Target, a thioredoxin domain-containing protein from Pentapetalae (possibly one domain of it): VVVKFSATWCKNCKEIASTYRDLADKHPSLVFLSVDVDEMTEFCTSFDIKATPTFYFLRSGQPMDKLVGANKVDLRRMLATIAELSARM

Starting binder, a nanobody of 118 residues: QVQLQESGGGLVQAGGSLRLSCAASGYTSSIVFMGWYRQAPGKEREFVAAIPRGGSALYADSVKGRFTISRDNAKNTVYLQMNSLKPEDTAVYYCAADKDFLFINAYWGQGTQVTVSS

This is the structural model for those sequences.
């Protein structure tokens, strides 16, 4: 599971949105979720969200990794890692 | 210490609707999120929807616009209204309850079968 924490006012969130959607299409076996930090505050209380976008990468409900910011290269790399781990199952 | 009981599953034709219910009992004060997962034969259990005590619900993209999760906090009960059902929605639907929407240490129900025929 991949969770994106974002906000509607956030330029970096808008810039990475198409990349995130493209990656979701390429990984149909993964679940992609989007949380708006302003409208969905209850979903954020267990997470230390200090900037948007922030990505959490989870396997079997366990947090594996965290990416802060709109780095497309790092996002692709970390998704490839979790997709590879899911395939070994 | 929390028991979850699902109900409302069944057989329905494609395009039809079902409403699932799940009542929580026991020591429910620690529950913040209630939600639904589903498991089709030969597949892993998959997130469907979650809802906190107050605020907006979160849905998997595959069910957005067709499914609606709602909650009655006084009854500790969560509902899943499933409209425009497709054969791909066929699965055992599990209720979950936890303090966190990731349901890492969740309480789970026993499941209710939903079968959508073409």
């Amino acid at each position: 599971v991949v969770v994106k924490f974002s906000a509607t006012w956030c330029k970096n969130c808008k810039e990475i949105a198409s990349t995130y959607r493209d990656l979701a299409d390429k990984h149909p076996s993964l679940v992609f979720l989007s949380v708006d930090v302003d409208e969905m505050t209850e979903f954020c209380t267990s997470f230390d969200i200090k900037a948007t976008p922030t990505f959490y990468f989870l396997r079997s409900g366990q947090p594996m990794d965290k990416l802060v910011g709109a780095n497309k290269v790092d996002l692709r790399r970390m998704l490839a890692t979790i997709a590879e781990l899911s395939a070994r199952m | 210490q929390v028991q979850l009981q699902e109900s409302g599953g069944g057989l329905v034709q494609a395009g039809g609707s079902l409403r699932l219910s799940c009542a929580a009992s026991g020591y429910t004060s620690s529950i913040v999120f209630m939600g639904w997962y589903r498991q089709a034969p030969g597949k892993e259990r998959e997130f469907v929807a979650a809802i906190p005590r107050g605020g907006s619900a979160l849905y998997a993209d595959s069910v957005k616009g067709r499914f609606t999760i709602s909650r009655d906090n006084a009854k500790n009960t969560v509902y899943l209204q499933m409209n425009s059902l497709k054969p791909e929605d066929t699965a055992v639907y599990y209720c979950a309850a936890d303090k966190d929407f990731l349901f890492i240490n969740a309480y789970w129900g026993q499941g209710t079968q939903v079968t959508v025929s073409s």

The site combines greasy side chains from the target's strands (Leu33, Val35, Leu58) and loops (Met40, Phe47) with helical Glu42 and Phe43. The binder surrounds target Phe43 with Phe33 from CDR1, Pro52 and Leu58 from CDR2, and Phe101 from CDR3. Numbering runs sequentially along each chain, with no antibody scheme.

All structures and binding effects here are model predictions, and none is an experimental finding. Each round edits the parent sequence, meaning the best binder so far.

## Round 1: position 33

Is predicted binding diminished in the F33Y variant? Yes, it is diminished. The binder's Phe33 rests against target Glu42 and Phe43, whereas the tyrosine variant cannot be placed with confidence. The added hydroxyl may lack room or a hydrogen-bond partner.

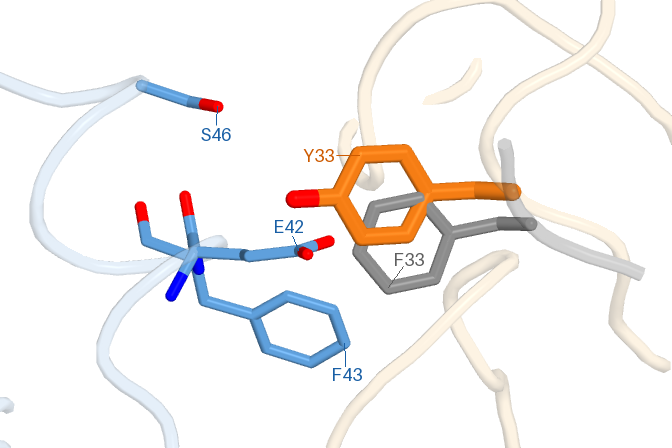
F33Y near target Glu42, Phe43 and Ser46, with the old side chain gray, the new one orange and target residues blue. The close-ups each come from a single predicted structure, whose polar contacts are dashed; the text goes by what most predictions agree on, which may be fewer bonds.

## Round 2: position 33

Is the F33K variant predicted to bind less well than the parent sequence? Yes, far less well, and no reliable complex emerges. Lysine could in principle pair with target Glu42, but losing the ring against target Phe43 and bringing a charge to a greasy contact probably matter more.

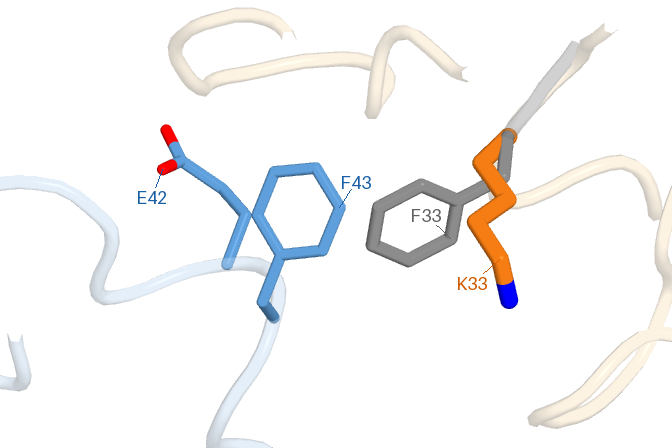
F33K laid onto the parent's pose, with target Glu42 and Phe43.

## Round 3: position 59

Is Y59A a predicted upgrade over the parent sequence? Yes, it's an upgrade, and it is carried forward. Tyr59 in CDR2 only grazes target Leu33, and alanine makes no consistent contact. Nearby, however, the binder's Asp61 gains a hydrogen bond to target Ser34. Removing the bulky ring may let this stretch settle against the target's strand.

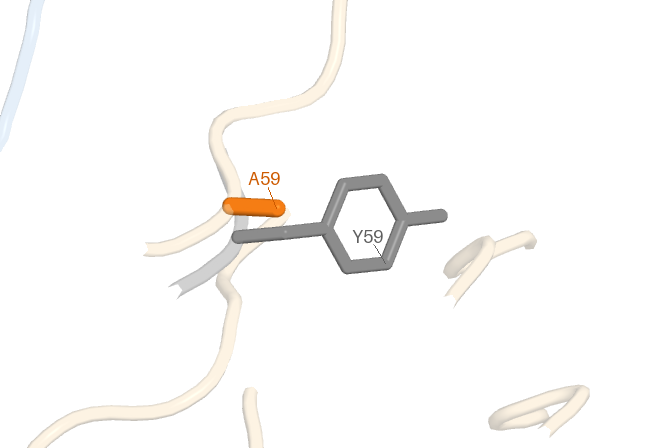
Y59A, with no target residue close enough to draw.

## Round 4: positions 54, 58 and 101

Does G54P/L58V/F101N diminish modelled binding? Yes, severely, leaving the binding mode uncertain. In the parent, Gly54 brushes target Glu42, Leu58 lies against target Leu33, Val35, Met40 and Phe43, and Phe101 meets target Phe43 and Phe47. The edits stiffen a loop and shrink two hydrophobic side chains, and their effects cannot be separated.

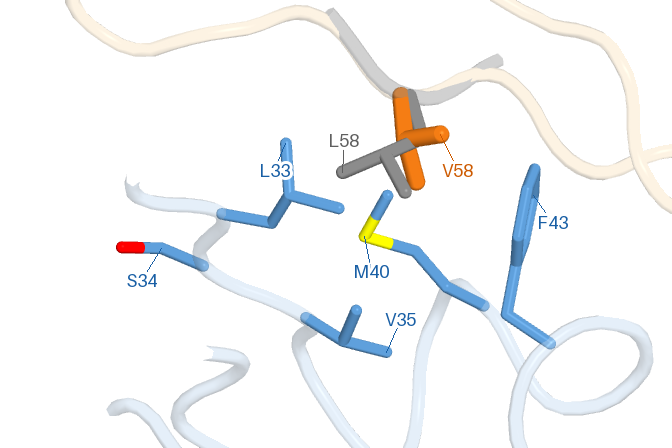
L58V laid onto the parent's pose, with target Leu33, Val35, Met40 and Phe43.

## Round 5: positions 100, 101 and 104

Is the D100Q/F101W/I104T variant expected to bind less well than the parent sequence? No, it is expected to bind better, and all three edits go forward. Trp101 keeps the contacts with target Phe43 and Phe47, reaches Val3 and Leu33, and hydrogen-bonds to the Phe43 backbone, which a phenylalanine side chain cannot do.

Gln100 only skims target Ser46, where aspartate made a hydrogen bond, and Thr104 sits against target Gly61 as isoleucine did. The binder's Leu58 loses touch with target Leu33. Tryptophan looks the likeliest source of the gain, but this round does not isolate it.

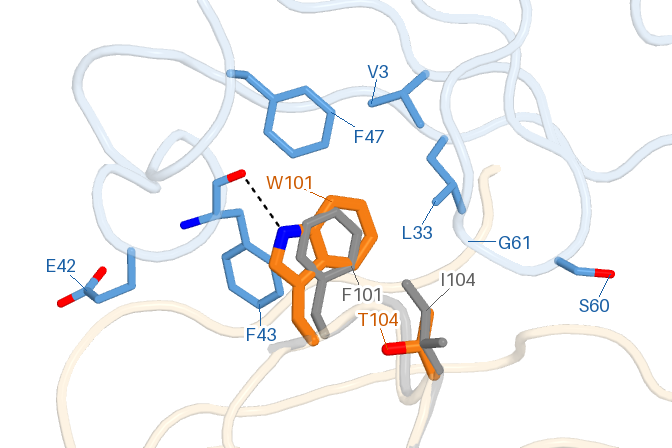
F101W and I104T, with target Val3, Leu33, Phe43, Phe47 and Gly61.

## Round 6: position 101

Is W101Y an upgrade for predicted binding? No, it's a steep downgrade, with no dependable placement on the target. Tyrosine is aromatic and can donate a hydrogen bond, but its donor sits at the ring's tip. It probably cannot reproduce Trp101's bond to the target's Phe43 backbone, and may push a hydroxyl into the greasy patch.

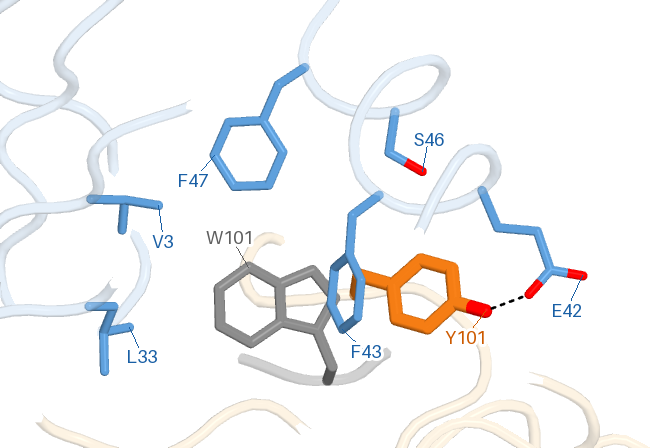
W101Y, with target Val3, Leu33, Phe43 and Phe47.

## Round 7: positions 58, 101 and 102

Is computed binding diminished in the L58F/W101Y/L102F variant? Yes, greatly, and the complex is unresolved. The binder's Leu58 had fitted against target Val35 and Phe43, and its Leu102 against target Phe47, Leu58 and Gly61. Rings might crowd both spots, but W101Y alone already causes a large loss.

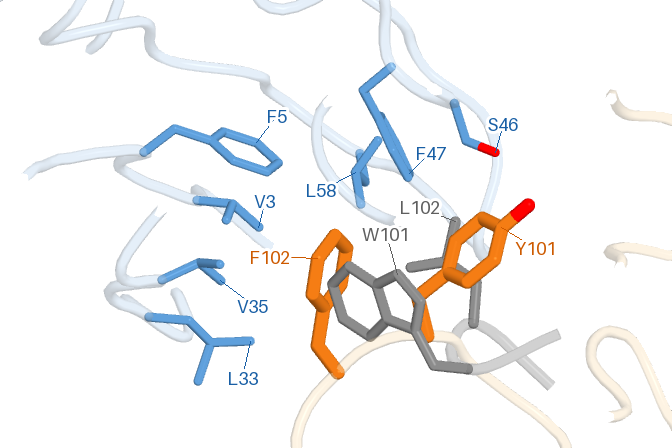
W101Y and L102F, with target Val3, Leu33, Phe47 and Leu58.

## Round 8: position 55

Does the G55L variant bind less well than the parent sequence in the model? Yes, much less well, without a trustworthy binding mode. Gly55 in CDR2 has only a glancing contact with target Glu42, so lost contact explains little. The loop may need glycine's backbone freedom, or have no space for leucine.

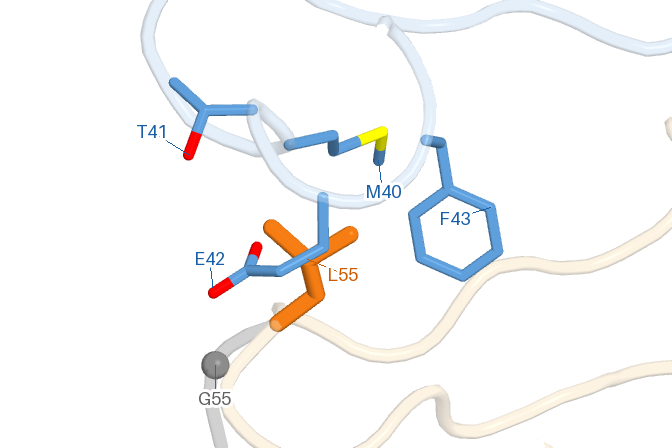
G55L laid onto the parent's pose, with target Met40, Thr41, Glu42 and Phe43.

## Round 9: positions 51, 52 and 58

Is I51D/P52Y/L58V a predicted upgrade? No, it's a large downgrade, and the model cannot settle on a complex. All three original residues border target Phe43: Ile51 loosely, Pro52 and Leu58 closely. A new charge, a bulky ring or a shortened side chain could each disturb this CDR2 surface.

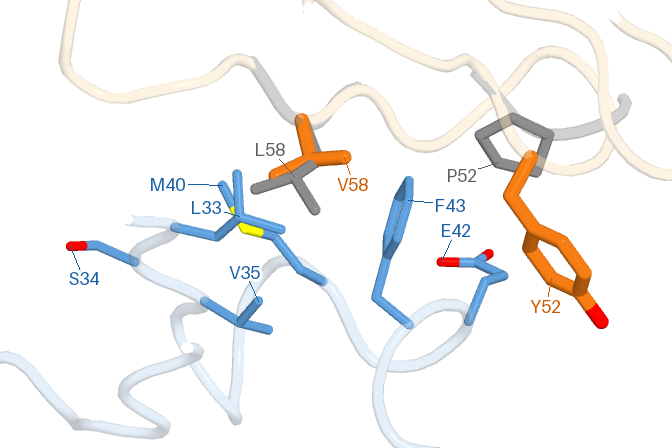
L58V and P52Y laid onto the parent's pose, with target Leu33, Val35, Glu42 and Phe43.

## Round 10: positions 54, 57 and 101

Does G54S/A57T/W101Y diminish predicted binding? Yes, sharply, and its position on the target is unclear. The binder's Gly54 lightly touches target Glu42, as Ala57 does target Met40 and Phe43. Losing Trp101 to tyrosine could explain the whole result, so little is learned about the other edits.

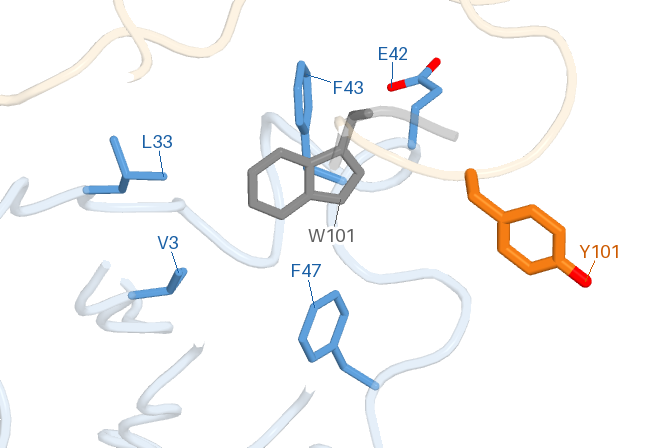
W101Y laid onto the parent's pose, with target Val3, Leu33, Phe43 and Phe47.

## Round 11: positions 33, 58 and 102

Is the F33Y/L58I/L102H variant expected to bind less well than the parent sequence? Yes, far less well, with no convincing complex. F33Y was unfavorable by itself. In addition, isoleucine moves the branch in the side chain facing target Val35 and Phe43, and histidine brings polarity to target Phe47. The share of each is unknown.

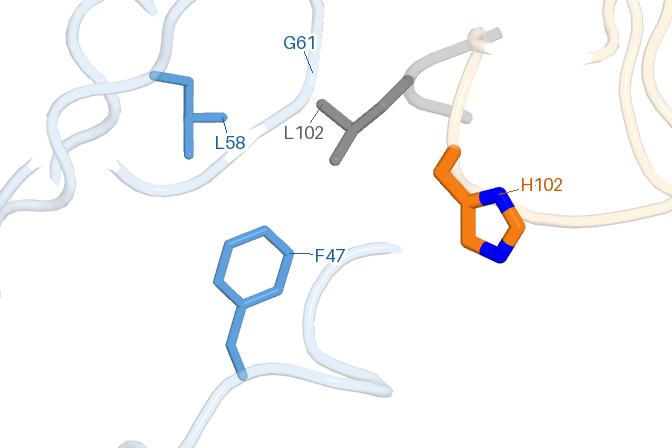
L102H laid onto the parent's pose, with target Phe47, Leu58 and Gly61.

## Round 12: position 100

Is Q100D an upgrade in modelled binding? Yes, it's an upgrade, and the original aspartate returns to the parent sequence. Gln100 grazes target Ser46, while Asp100 now has no lasting contact, not even its earlier hydrogen bond. The contacts do not explain the gain, though it suggests that round 5's benefit came from position 101, 104 or both.

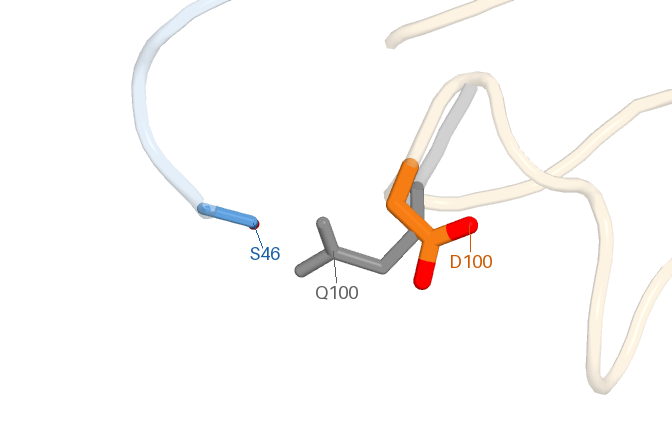
Q100D, with target Ser46.

## Round 13: positions 33, 52 and 56

Is predicted binding diminished in the F33W/P52L/S56G variant? Yes, heavily, and the fit is left in doubt. The binder's Phe33 and Pro52 both lie against target Glu42 and Phe43, so enlarging them together may overfill the space. Glycine also removes the side chain of Ser56, a residue that hydrogen-bonds to the target's Glu39 backbone. No edit can be singled out.

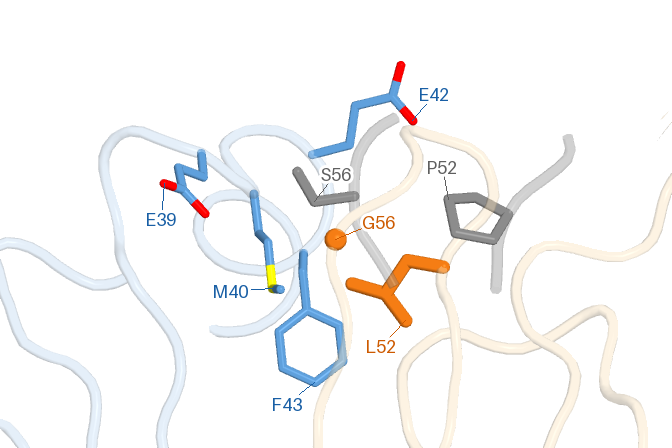
P52L and S56G, with target Glu39, Met40, Glu42 and Phe43.

## Round 14: position 56

Is the S56W variant computed to bind less well than the parent sequence? Yes, much less well, and it finds no secure placement. The binder's small Ser56 sits close enough to bond with the backbone of target Glu39. Tryptophan probably sacrifices that bond and crowds the target's loop.

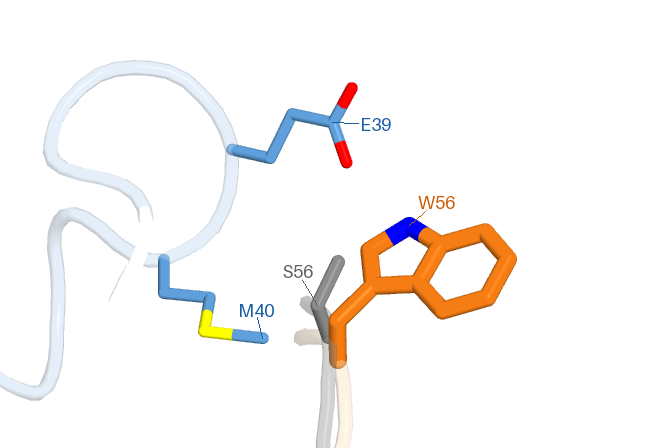
S56W laid onto the parent's pose, with target Glu39 and Met40.

## Round 15: position 101

Is W101F a predicted upgrade over the parent sequence? No, it's a major downgrade. Phenylalanine still meets target Phe43 and Phe47, but gives up Leu33 and the bond to the Phe43 backbone. The binder's Leu58 regains target Leu33, while Ala50 loses target Phe43 and Asp61 loses its bond to the target's Ser34 backbone. This reversal isolates tryptophan's value, which plausibly lies in both its breadth and its ring NH.

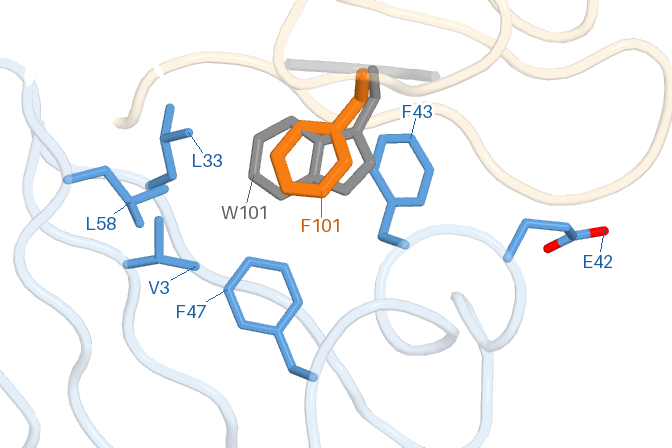
W101F, with target Val3, Leu33, Phe43 and Phe47.

## Round 16: position 54

Does G54S diminish expected binding? No, it is about the same, and the parent sequence keeps Gly54. Serine turns a faint contact with target Glu42 into a hydrogen bond. Such a bond may merely replace one with water, so an extra contact need not help. G54S is therefore an unlikely cause of round 10's loss.

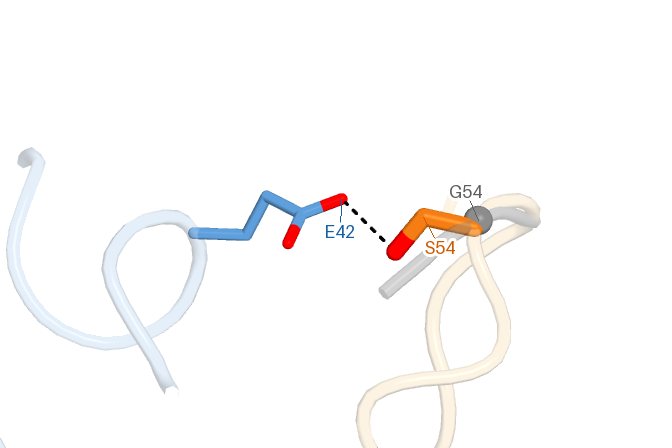
G54S, with target Glu42.

## Round 17: position 101

Is the W101V variant predicted to bind less well than the parent sequence? Yes, far less well, and no clear binding mode remains. Valine is hydrophobic, but it is probably too short to span target Leu33, Phe43 and Phe47, and its side chain has no donor for the Phe43 backbone.

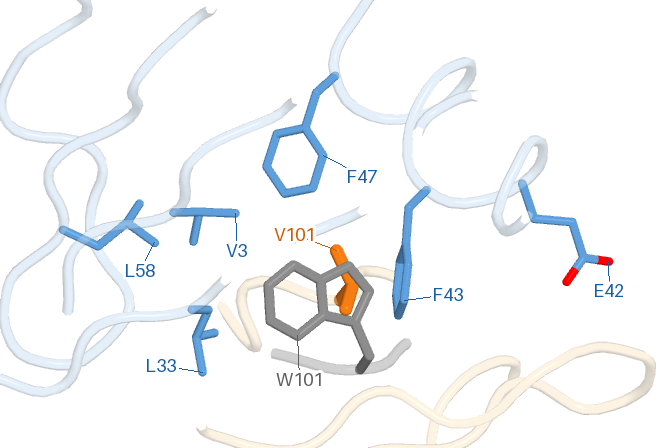
W101V, with target Val3, Leu33, Phe43 and Phe47.

## Round 18: positions 52, 58 and 101

Is P52T/L58F/W101V an upgrade in the model? No, it's a large downgrade, with the complex uncertain. All three edits replace binder residues that hold target Phe43. W101V alone causes a loss of this kind, and the other two evidently do not make up for it.

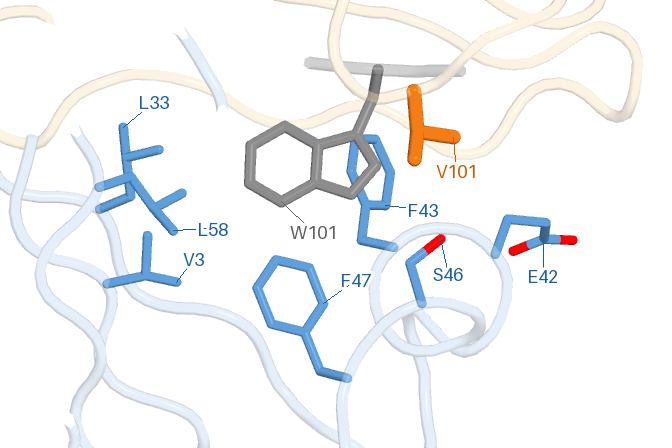
W101V laid onto the parent's pose, with target Val3, Leu33, Phe43 and Phe47.

## Round 19: position 59

Is predicted binding diminished in the A59Y variant? Yes, it is diminished. Alanine brushes target Leu33, and tyrosine adds only a faint touch of target Phe32. The binder's Leu58 regains target Leu33, but Ala50 loses target Phe43. As in round 3, the ring seems to alter how its neighbors sit while contributing little itself.

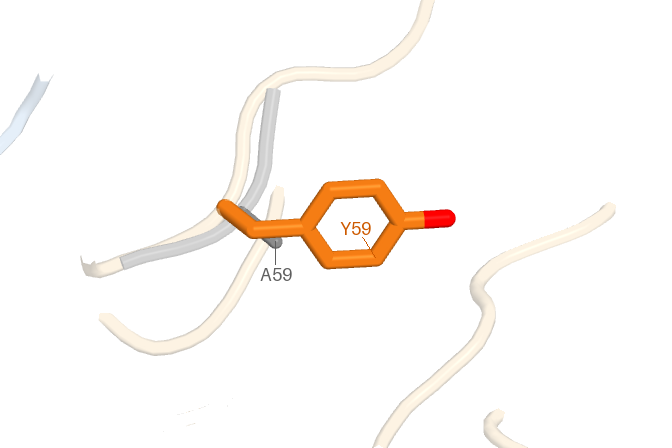
A59Y, with no target residue near enough to draw.

## The resulting design

The best design overall is the one from round 12: QVQLQESGGGLVQAGGSLRLSCAASGYTSSIVFMGWYRQAPGKEREFVAAIPRGGSALAADSVKGRFTISRDNAKNTVYLQMNSLKPEDTAVYYCAADKDWLFTNAYWGQGTQVTVSS

It differs from the start by Y59A/F101W/I104T, has a confidently modelled interface and is predicted to bind far better. Single reversals support Ala59 and Trp101, while Thr104 is never tested alone.

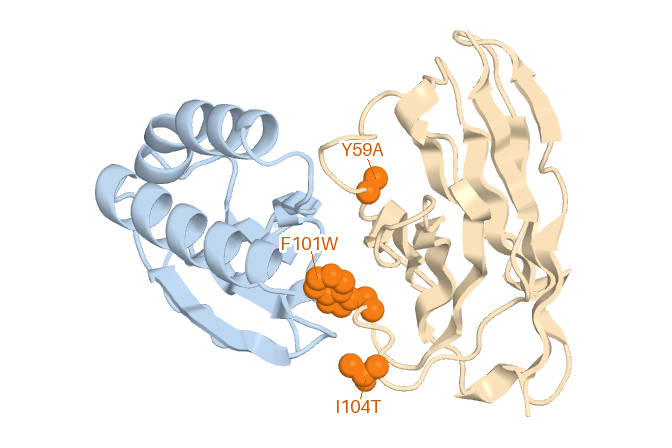
The whole final complex, with the target pale blue, the binder pale orange and the side chains that differ from the start as orange spheres.

## What this target wants

The predictions favor a close hydrophobic fit around target Phe43, made by the binder's Phe33, Ala50, Pro52, Leu58 and Trp101. The clearest preference is for tryptophan at 101, which covers target Leu33, Phe43 and Phe47 and hydrogen-bonds to the backbone. Phenylalanine, tyrosine and valine all fall far short. Position 33 favors phenylalanine over tyrosine or lysine. The binder's Pro52, Leu58 and Leu102, the last lying against target Phe47 and Gly61, are sensible to keep, although they are only edited in combinations.

Around this core, the predictions favor small residues: glycine at 55, serine at 56 for the target's Glu39 backbone, and alanine at 59. Position 54 accepts glycine or serine, and 100 prefers aspartate to glutamine for reasons the contacts do not show.

The framework takes part too, though it is never edited. The binder's Glu46 and Phe47 rest on target Val31 and Leu33, Asp61 hydrogen-bonds to target Phe32 and Ser34, and Lys64 bonds to the Ser34 backbone.

The predictions argue against bulk at binder positions 55, 56 and 59, against a hydroxyl or charge at 33, and against giving up Trp101.